Researcher: Which surface does this nanobody cover on its target, a type II toxin-antitoxin system RelE/ParE family toxin from the Erythrobacter/Porphyrobacter group? Both chains are numbered sequentially, without antibody numbering.

Target: MTAATRYSQAARGDLLDIWLHIAADDVTAADNQLGRLEAAVTRLRDFPDIGHHREDAGRSLRVLLQDSFLIIYRHEPDAGVVTIERIVHGSRNLTAIFDA

Starting nanobody: EVQLLESGGGLVQAGDSLRLSCAASGRTDDIFSMGWFRQAPGKEREFVAAIATFSGRAYYADSVKGRFTISRDNAKNTVYLQMNSLKPEDTAIYYCAASESIDPVLISSADKYDYWGQGTQVTVSS

Predicted complex (target, then binder):
Amino acid sequence: MTAATRYSQAARGDLLDIWLHIAADDVTAADNQLGRLEAAVTRLRDFPDIGHHREDAGRSLRVLLQDSFLIIYRHEPDAGVVTIERIVHGSRNLTAIFDA
Amino acid sequence: EVQLLESGGGLVQAGDSLRLSCAASGRTDDIFSMGWFRQAPGKEREFVAAIATFSGRAYYADSVKGRFTISRDNAKNTVYLQMNSLKPEDTAIYYCAASESIDPVLISSADKYDYWGQGTQVTVSS
């Protein structure tokens, strides 16, 4: 069974920020990083529960590490949807991200 | 489903310009790349240009760099191809394509694209 994947507005902004940050020094590396992030998201279509489950502030979220980035997502099995909520650098303050 | 509708093709003389349009309709929220491919008689479909919708970055085939410009109007979900200094070699059916993939490395690969228009003919005479 394959889930549909979607990116939240915040996650789309995160992708742009990641690309711009890397592209300032190396556009090819920036493009490659997005390709690796999409490959990880694509795996969630077939294996939506492989991310570590997190229960922060009453929210049911999962986290998958890809390179130095945390893919923060939500799986809704009844709808068959995985929503990518944020993509953030692993030097993170996860509490601040979810509380904000 | 996404539907793509090309327009703007025609017959022109070498050295002339044309502007192609591609309007996307339907569920366009998940479209992360739009672009143009072309196919001349007896040849394989080849990449022309594409734009990554989230960054606005444009990518071009070497054969059209400096002559063609791709742009996007977010409000209308429309992509344009401005073709300047046209040559007889540019004669082809031009196809609009759209992709749900965010991966810019594969933006020139036809296999990346999920949705295709019907094509618009561009003919450049000597």

Modeller: It covers a mostly helical face. The target's Leu15, Leu16, Trp19, Val27 and Leu34 offer hydrophobic surface, alongside its polar Arg12, Asp31, Asn32 and Glu38, with Arg6 and Tyr7 on a strand. The structures and binding effects here may be plausible, but all are computed, not measured.

Researcher: In the binder's CDR2, what is the effect of Ser55 to Phe with Arg57 to Ile?

Modeller: Negative, by prediction. Ser55 only grazes the target's Leu16 and Trp19, while Arg57 lies against its Trp19 and Val27. The variant has no reliable pose, so neither edit can be singled out.

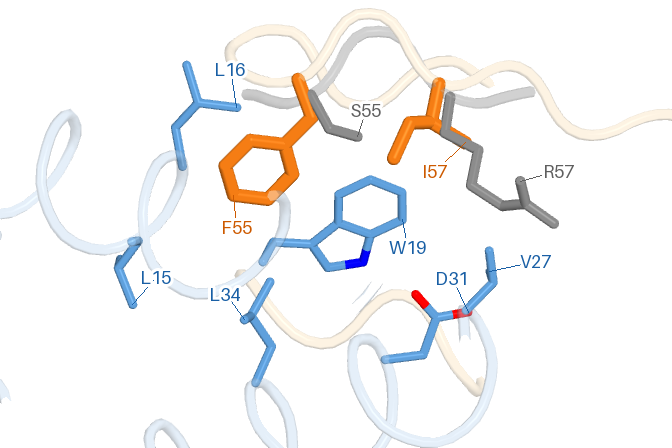
Ser55 to Phe and Arg57 to Ile near target Trp19 and Val27, with old side chains gray, new ones orange and target residues blue. In every panel, a dashed line is a polar contact in that particular model; the text follows the consensus of the predictions, so the two can differ.

Researcher: Does Ile102 to Phe, in CDR3, strengthen or weaken the complex?

Modeller: It is predicted to weaken it. Ile102 nestles against the target's Tyr7, Leu15 and Glu38, and its backbone hydrogen-bonds to that glutamate. With Phe the placement becomes uncertain, perhaps because the ring is too bulky.

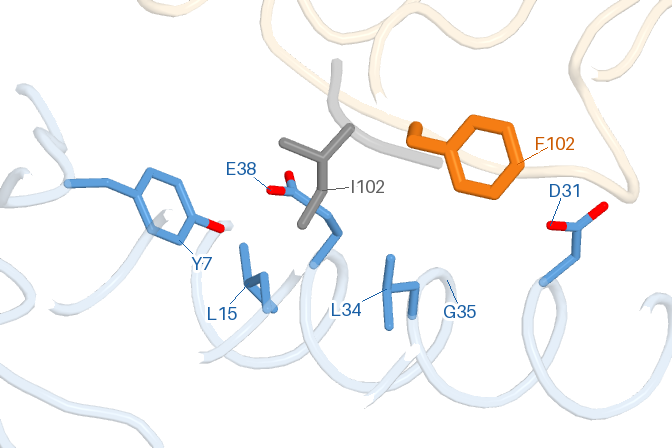
Ile102 to Phe near target Tyr7, Leu15 and Glu38.

Researcher: Does Phe54 to Tyr in CDR2, with Ile102 to Val, bind more tightly than the current lead?

Modeller: No, less tightly in the prediction, with no dependable pose. Phe54 rests on the target's Leu16, Trp19 and Leu34. Tyr brings a hydroxyl to that greasy patch and Val shortens the side chain at 102; either could hurt.

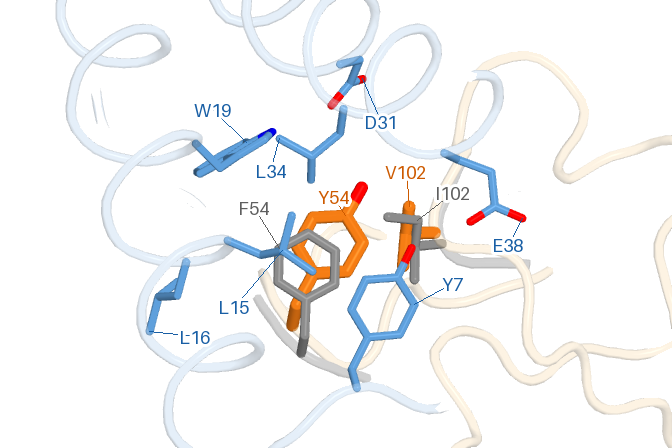
Phe54 to Tyr and Ile102 to Val near target Leu15, Leu16 and Trp19.

Researcher: What does Pro104 to Glu in CDR3 do?

Modeller: The predicted effect is negative. Pro104 sits against the target's Asp31 and Leu34. Glu has no settled pose, but it may loosen the loop and put like charges together.

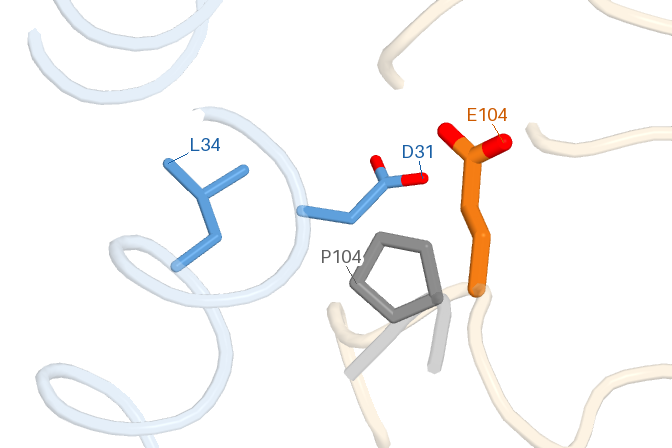
Pro104 to Glu near target Asp31 and Leu34.

Researcher: Do Tyr59 to His in CDR2 and Ser101 to Asn in CDR3 strengthen or weaken binding?

Modeller: They are expected to weaken it. Tyr59 hydrogen-bonds to the target's Asp31, and Ser101 to its Glu38. The replacements can donate hydrogen bonds too, though perhaps at the wrong reach, and no convincing pose emerges.

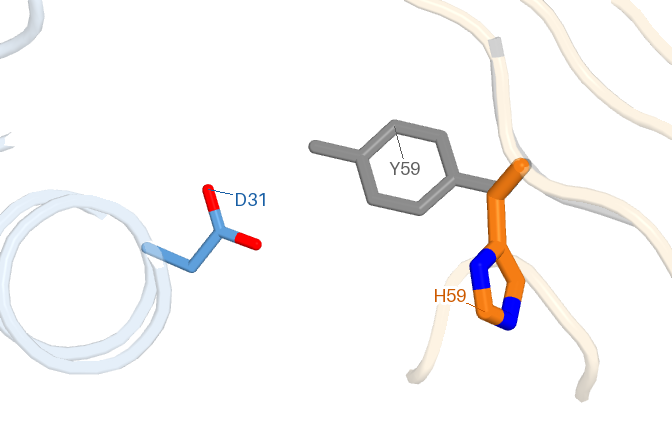
Tyr59 to His, overlaid on the earlier pose, near target Asp31.

Researcher: Is binding tighter with Arg57 to Pro and, in CDR3, Asp103 to Asn?

Modeller: No, it is modelled as looser, with the pose unresolved. Asn would remove a negative charge near the target's Glu38, where Asp103 touches its Gly35. Pro, however, constrains the backbone and may forfeit Arg57's packing on the target's Trp19 and Val27.

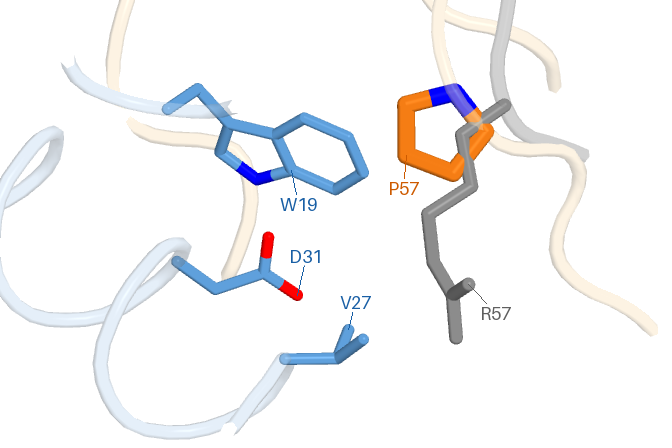
Arg57 to Pro, overlaid on the earlier pose, near target Trp19 and Val27.

Researcher: What is the effect of Phe32 to Tyr, in CDR1, with Ser101 to Asp?

Modeller: Predicted negative, without a trustworthy pose. Phe32 leans on the target's Tyr7 and Arg12, where a hydroxyl may not fit. Asp101 would replace a hydrogen-bond donor to the target's Glu38 with a repelling charge.

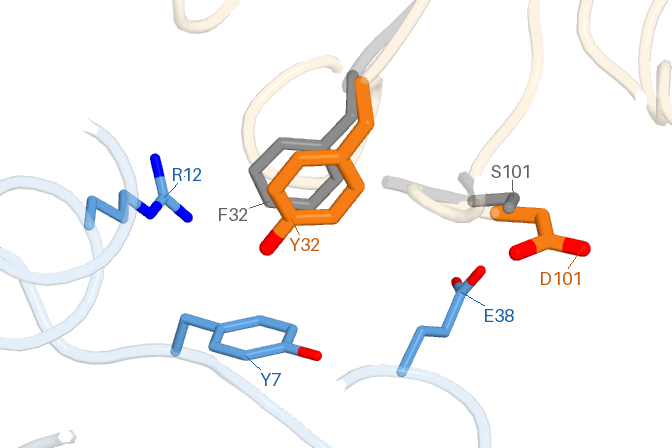
Phe32 to Tyr and Ser101 to Asp, overlaid on the earlier pose, near target Tyr7, Arg12 and Glu38.

Researcher: Do Phe54 to Ile and Ser55 to Ala strengthen or weaken the complex?

Modeller: They strengthen it, by prediction, and this design becomes the current lead. Ile54 keeps the target's Leu16 and gains its Leu15, giving up its Trp19 and Leu34. Ala55 now packs against that tryptophan. The pair may share the hydrophobic patch better, though neither earns the credit alone.

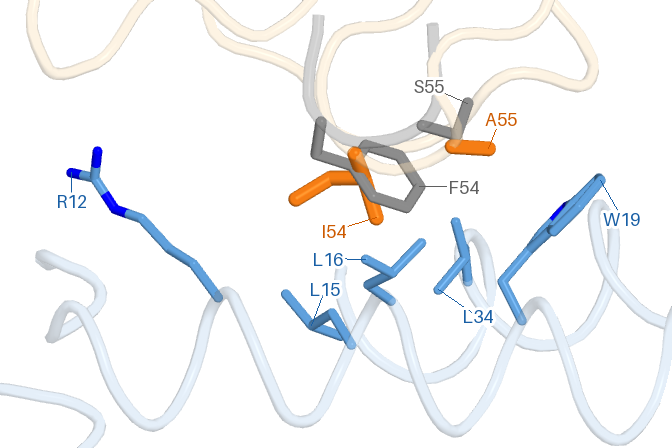
Phe54 to Ile and Ser55 to Ala near target Leu15, Leu16 and Trp19.

Researcher: Does Ile54 to Asp with Ile102 to Ser bind more tightly than the current lead?

Modeller: No, far less tightly in the model, which cannot place it reliably. Both isoleucines touch the target's Leu15, and small polar replacements probably leave that hydrophobic surface poorly covered.

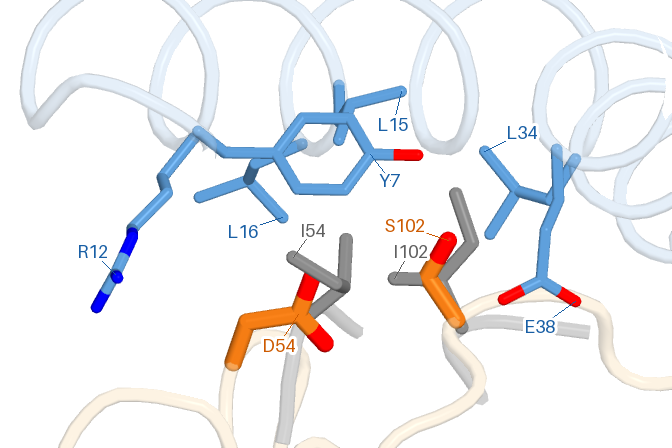
Ile54 to Asp and Ile102 to Ser, overlaid on the earlier pose, near target Leu15 and Leu16.

Researcher: What is the effect of Phe32 to Ile alone?

Modeller: Strongly negative, as predicted, with no credible pose. Ile is still hydrophobic, so the flat ring of Phe may be what suits the target's Tyr7 and Arg12.

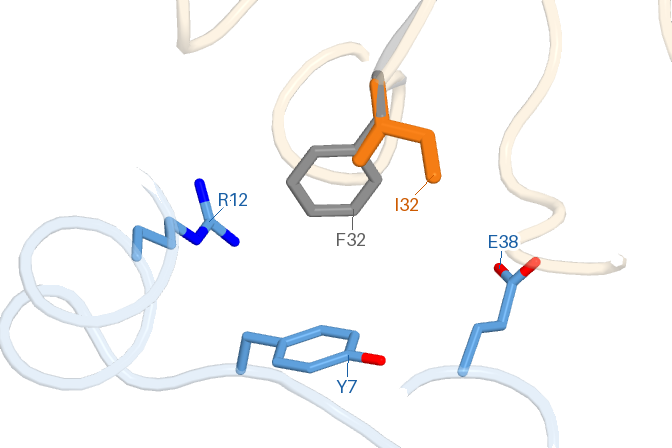
Phe32 to Ile, overlaid on the earlier pose, near target Tyr7 and Arg12.

Researcher: Does Asp29 to Glu, in CDR1, strengthen or weaken binding?

Modeller: Neither, by prediction, so Asp29 stays. Both residues hydrogen-bond to the target's Arg12 through the backbone, which probably makes the extra length unimportant.

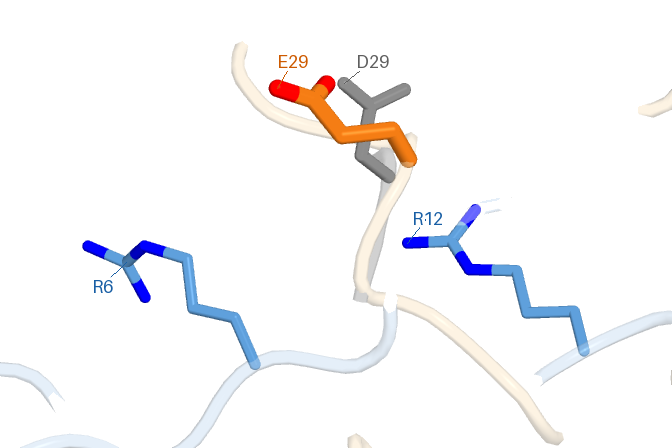
Asp29 to Glu near target Arg6 and Arg12.

Researcher: Is binding tighter with Phe32 to Tyr and Ile102 to Pro?

Modeller: No, it is computed to be much looser, and the pose is uncertain. Both original residues touch the target's Tyr7. Proline also lacks the amide hydrogen that the backbone bond to the target's Glu38 probably needs.

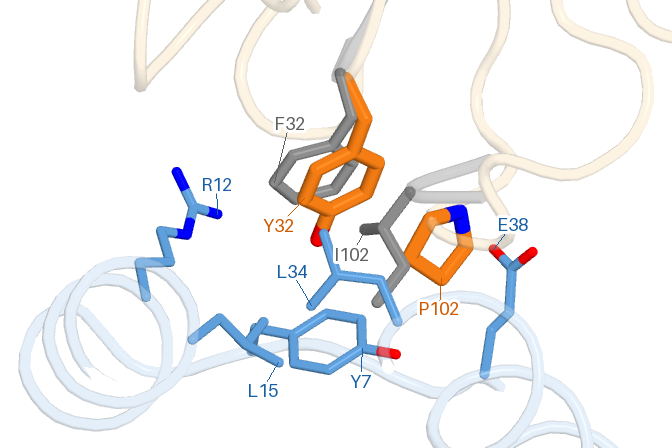
Phe32 to Tyr and Ile102 to Pro, overlaid on the earlier pose, near target Tyr7 and Glu38.

Researcher: What is the effect of Ile54 to Tyr with Ile102 to Lys?

Modeller: The prediction is sharply negative. Lys might seem to suit the target's Glu38, but no firm pose supports that pairing. A charge and a bulky polar ring may both sit badly where the isoleucines meet the target's Leu15.

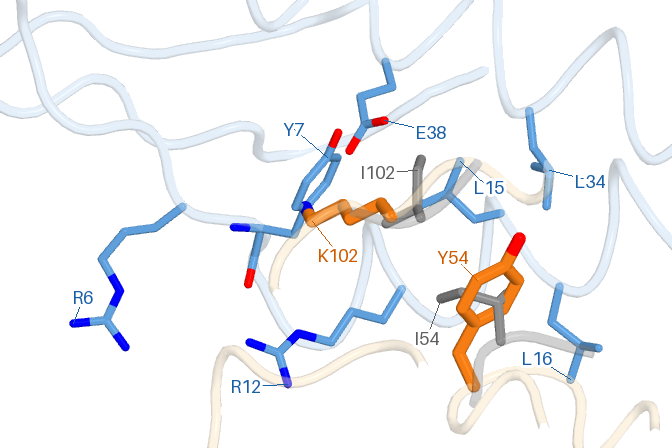
Ile54 to Tyr and Ile102 to Lys, overlaid on the earlier pose, near target Leu15, Leu16 and Glu38.

Researcher: Does Val105 to Thr, in CDR3, strengthen or weaken the complex?

Modeller: It is predicted to strengthen it greatly, and Thr105 joins the current lead. Both residues lie against the target's Asp31 and Asn32, so the contacts do not explain the gain. Thr keeps the branched shape, and its hydroxyl may suit these polar neighbours better than a methyl.

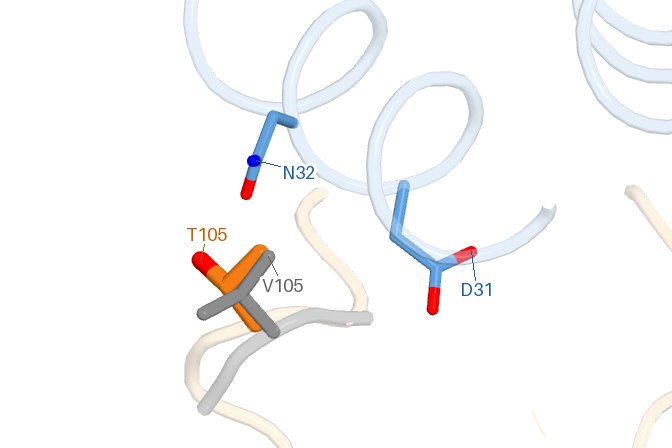
Val105 to Thr near target Asp31 and Asn32.

Researcher: Does Asp29 to Phe with Ala55 to Phe bind more tightly than the current lead?

Modeller: Yes, more tightly in the prediction, and both edits are kept. Phe29 retains the backbone bond to the target's Arg12 and adds packing against it. Phe55 reaches the target's Leu34 as well as Trp19, covering what Phe54 once touched. Either may drive the gain. The earlier, poorer design with Phe55 also had Phe54 and Ile57, so context may matter.

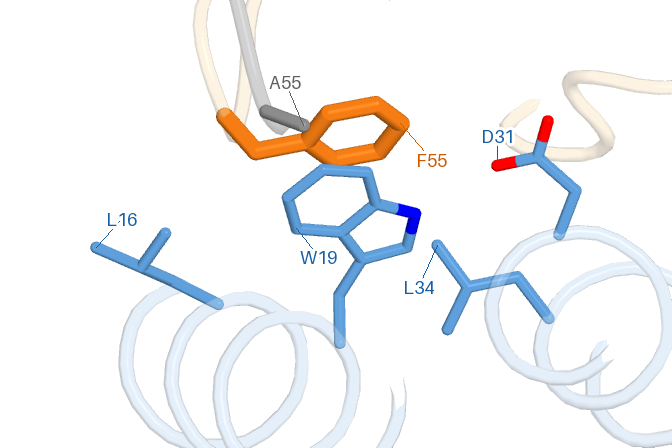
Ala55 to Phe near target Trp19 and Leu34.

Researcher: What is the effect of Phe32 to Trp with Phe55 to Val?

Modeller: Heavily negative, by prediction. Trp32 adds the target's Leu15 to its contacts with Tyr7 and Arg12, but Val55 keeps only the target's Trp19, losing Leu34. The binder's Ile54 also loses the target's Leu15 and Leu16, possibly displaced by the larger ring.

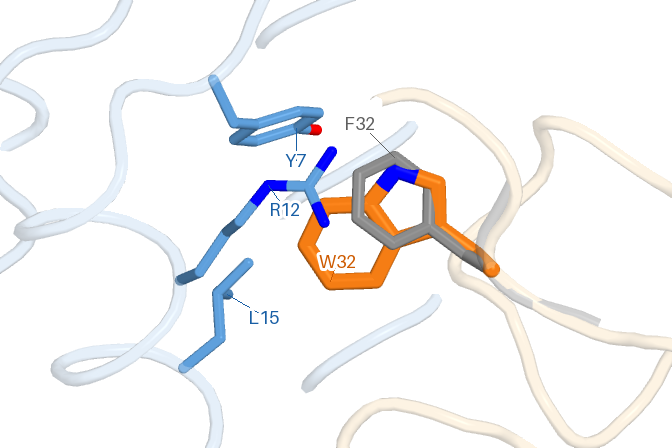
Phe32 to Trp near target Tyr7, Arg12 and Leu15.

Researcher: Do Asp103 to Gly and Thr105 to Asn strengthen or weaken binding?

Modeller: They are expected to weaken it greatly. Gly103 sheds the like charge near the target's Glu38 and makes a backbone bond to it, but no longer touches its Gly35. Asn105 keeps the target's Asp31 and loses Asn32, while the binder's Ile54 slips off the target's Leu15. Lost packing seems to outweigh the charge relief.

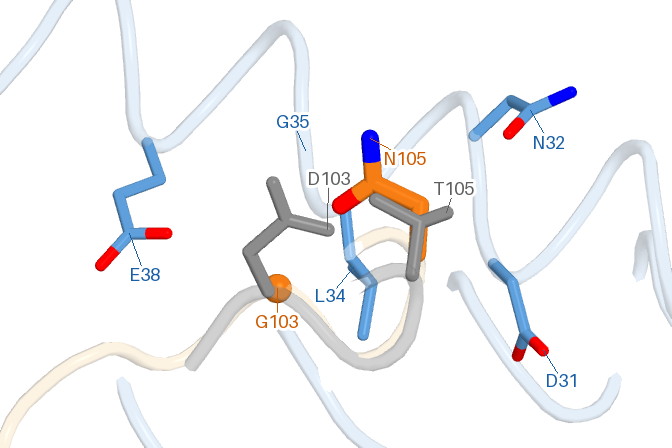
Asp103 to Gly and Thr105 to Asn near target Asn32, Gly35 and Glu38.

Researcher: Is binding tighter with Phe55 to Gly and Ile102 to Thr?

Modeller: No, far looser as modelled, with no clear pose. Gly removes the ring that covers the target's Trp19 and Leu34, while Thr is smaller and more polar beside its Tyr7 and Leu15. Both probably cost hydrophobic packing.

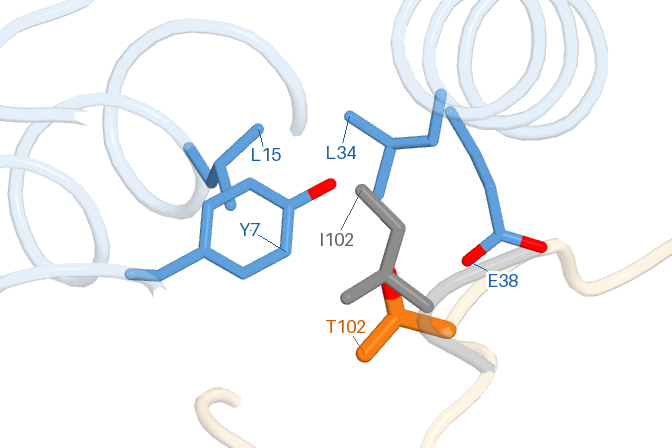
Ile102 to Thr, overlaid on the earlier pose, near target Tyr7 and Leu15.

Researcher: What is the effect of Asp30 to Thr, in CDR1, with Ile102 to Leu?

Modeller: Strongly negative in the prediction. In the current lead, Asp30 forms salt bridges with the target's Arg6 and Arg12; Thr30 holds no lasting contact. Leu102 keeps touching the target's Tyr7 and Glu38, but trades its Leu15 for Leu34 and loses the backbone bond. Either loss could matter.

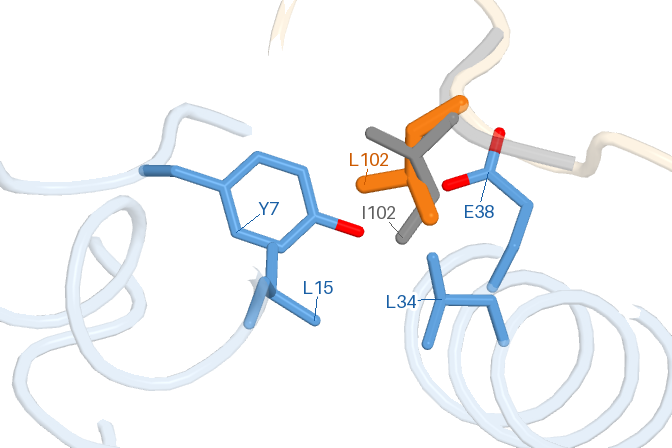
Ile102 to Leu near target Tyr7, Leu15, Leu34 and Glu38.

Researcher: Which design is best overall?

Modeller: The one carrying Phe29, Ile54, Phe55 and Thr105. It is predicted to bind far better than the start, with a confidently modelled interface.

Final nanobody: EVQLLESGGGLVQAGDSLRLSCAASGRTFDIFSMGWFRQAPGKEREFVAAIATIFGRAYYADSVKGRFTISRDNAKNTVYLQMNSLKPEDTAIYYCAASESIDPTLISSADKYDYWGQGTQVTVSS

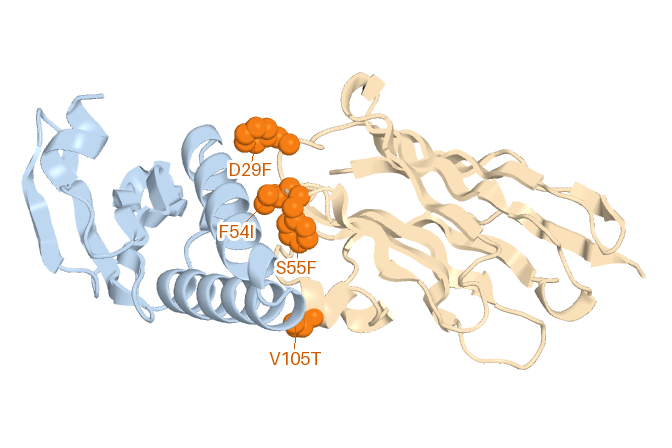
The whole final complex, with the target pale blue, the binder pale orange and side chains that differ from the start as orange spheres.

Researcher: What does this target want from a binder?

Modeller: The predictions favor hydrophobic side chains of particular shapes: Ile54 on the target's Leu15 and Leu16, Phe55 on its Trp19 and Leu34, Phe32 on its Tyr7 and Arg12, and Ile102 on its Tyr7, Leu15 and Glu38. Every design replacing Phe32 or Ile102 fares worse, though most carry another edit.

Around these, they favor acidic Asp30 facing the target's arginines, with Phe29 beside it, and the hydroxyls of Tyr59 and Ser101 bonding to the target's Asp31 and Glu38. Arg57 and Pro104 are worth keeping for their packing. Small, branched, polar Thr105 against the target's Asp31 and Asn32 is the clearest single gain.

The predictions argue against polar or charged residues on the leucine patch, shrinking Phe55, acids at 101 or 104, and giving up packing merely to remove Asp103's charge.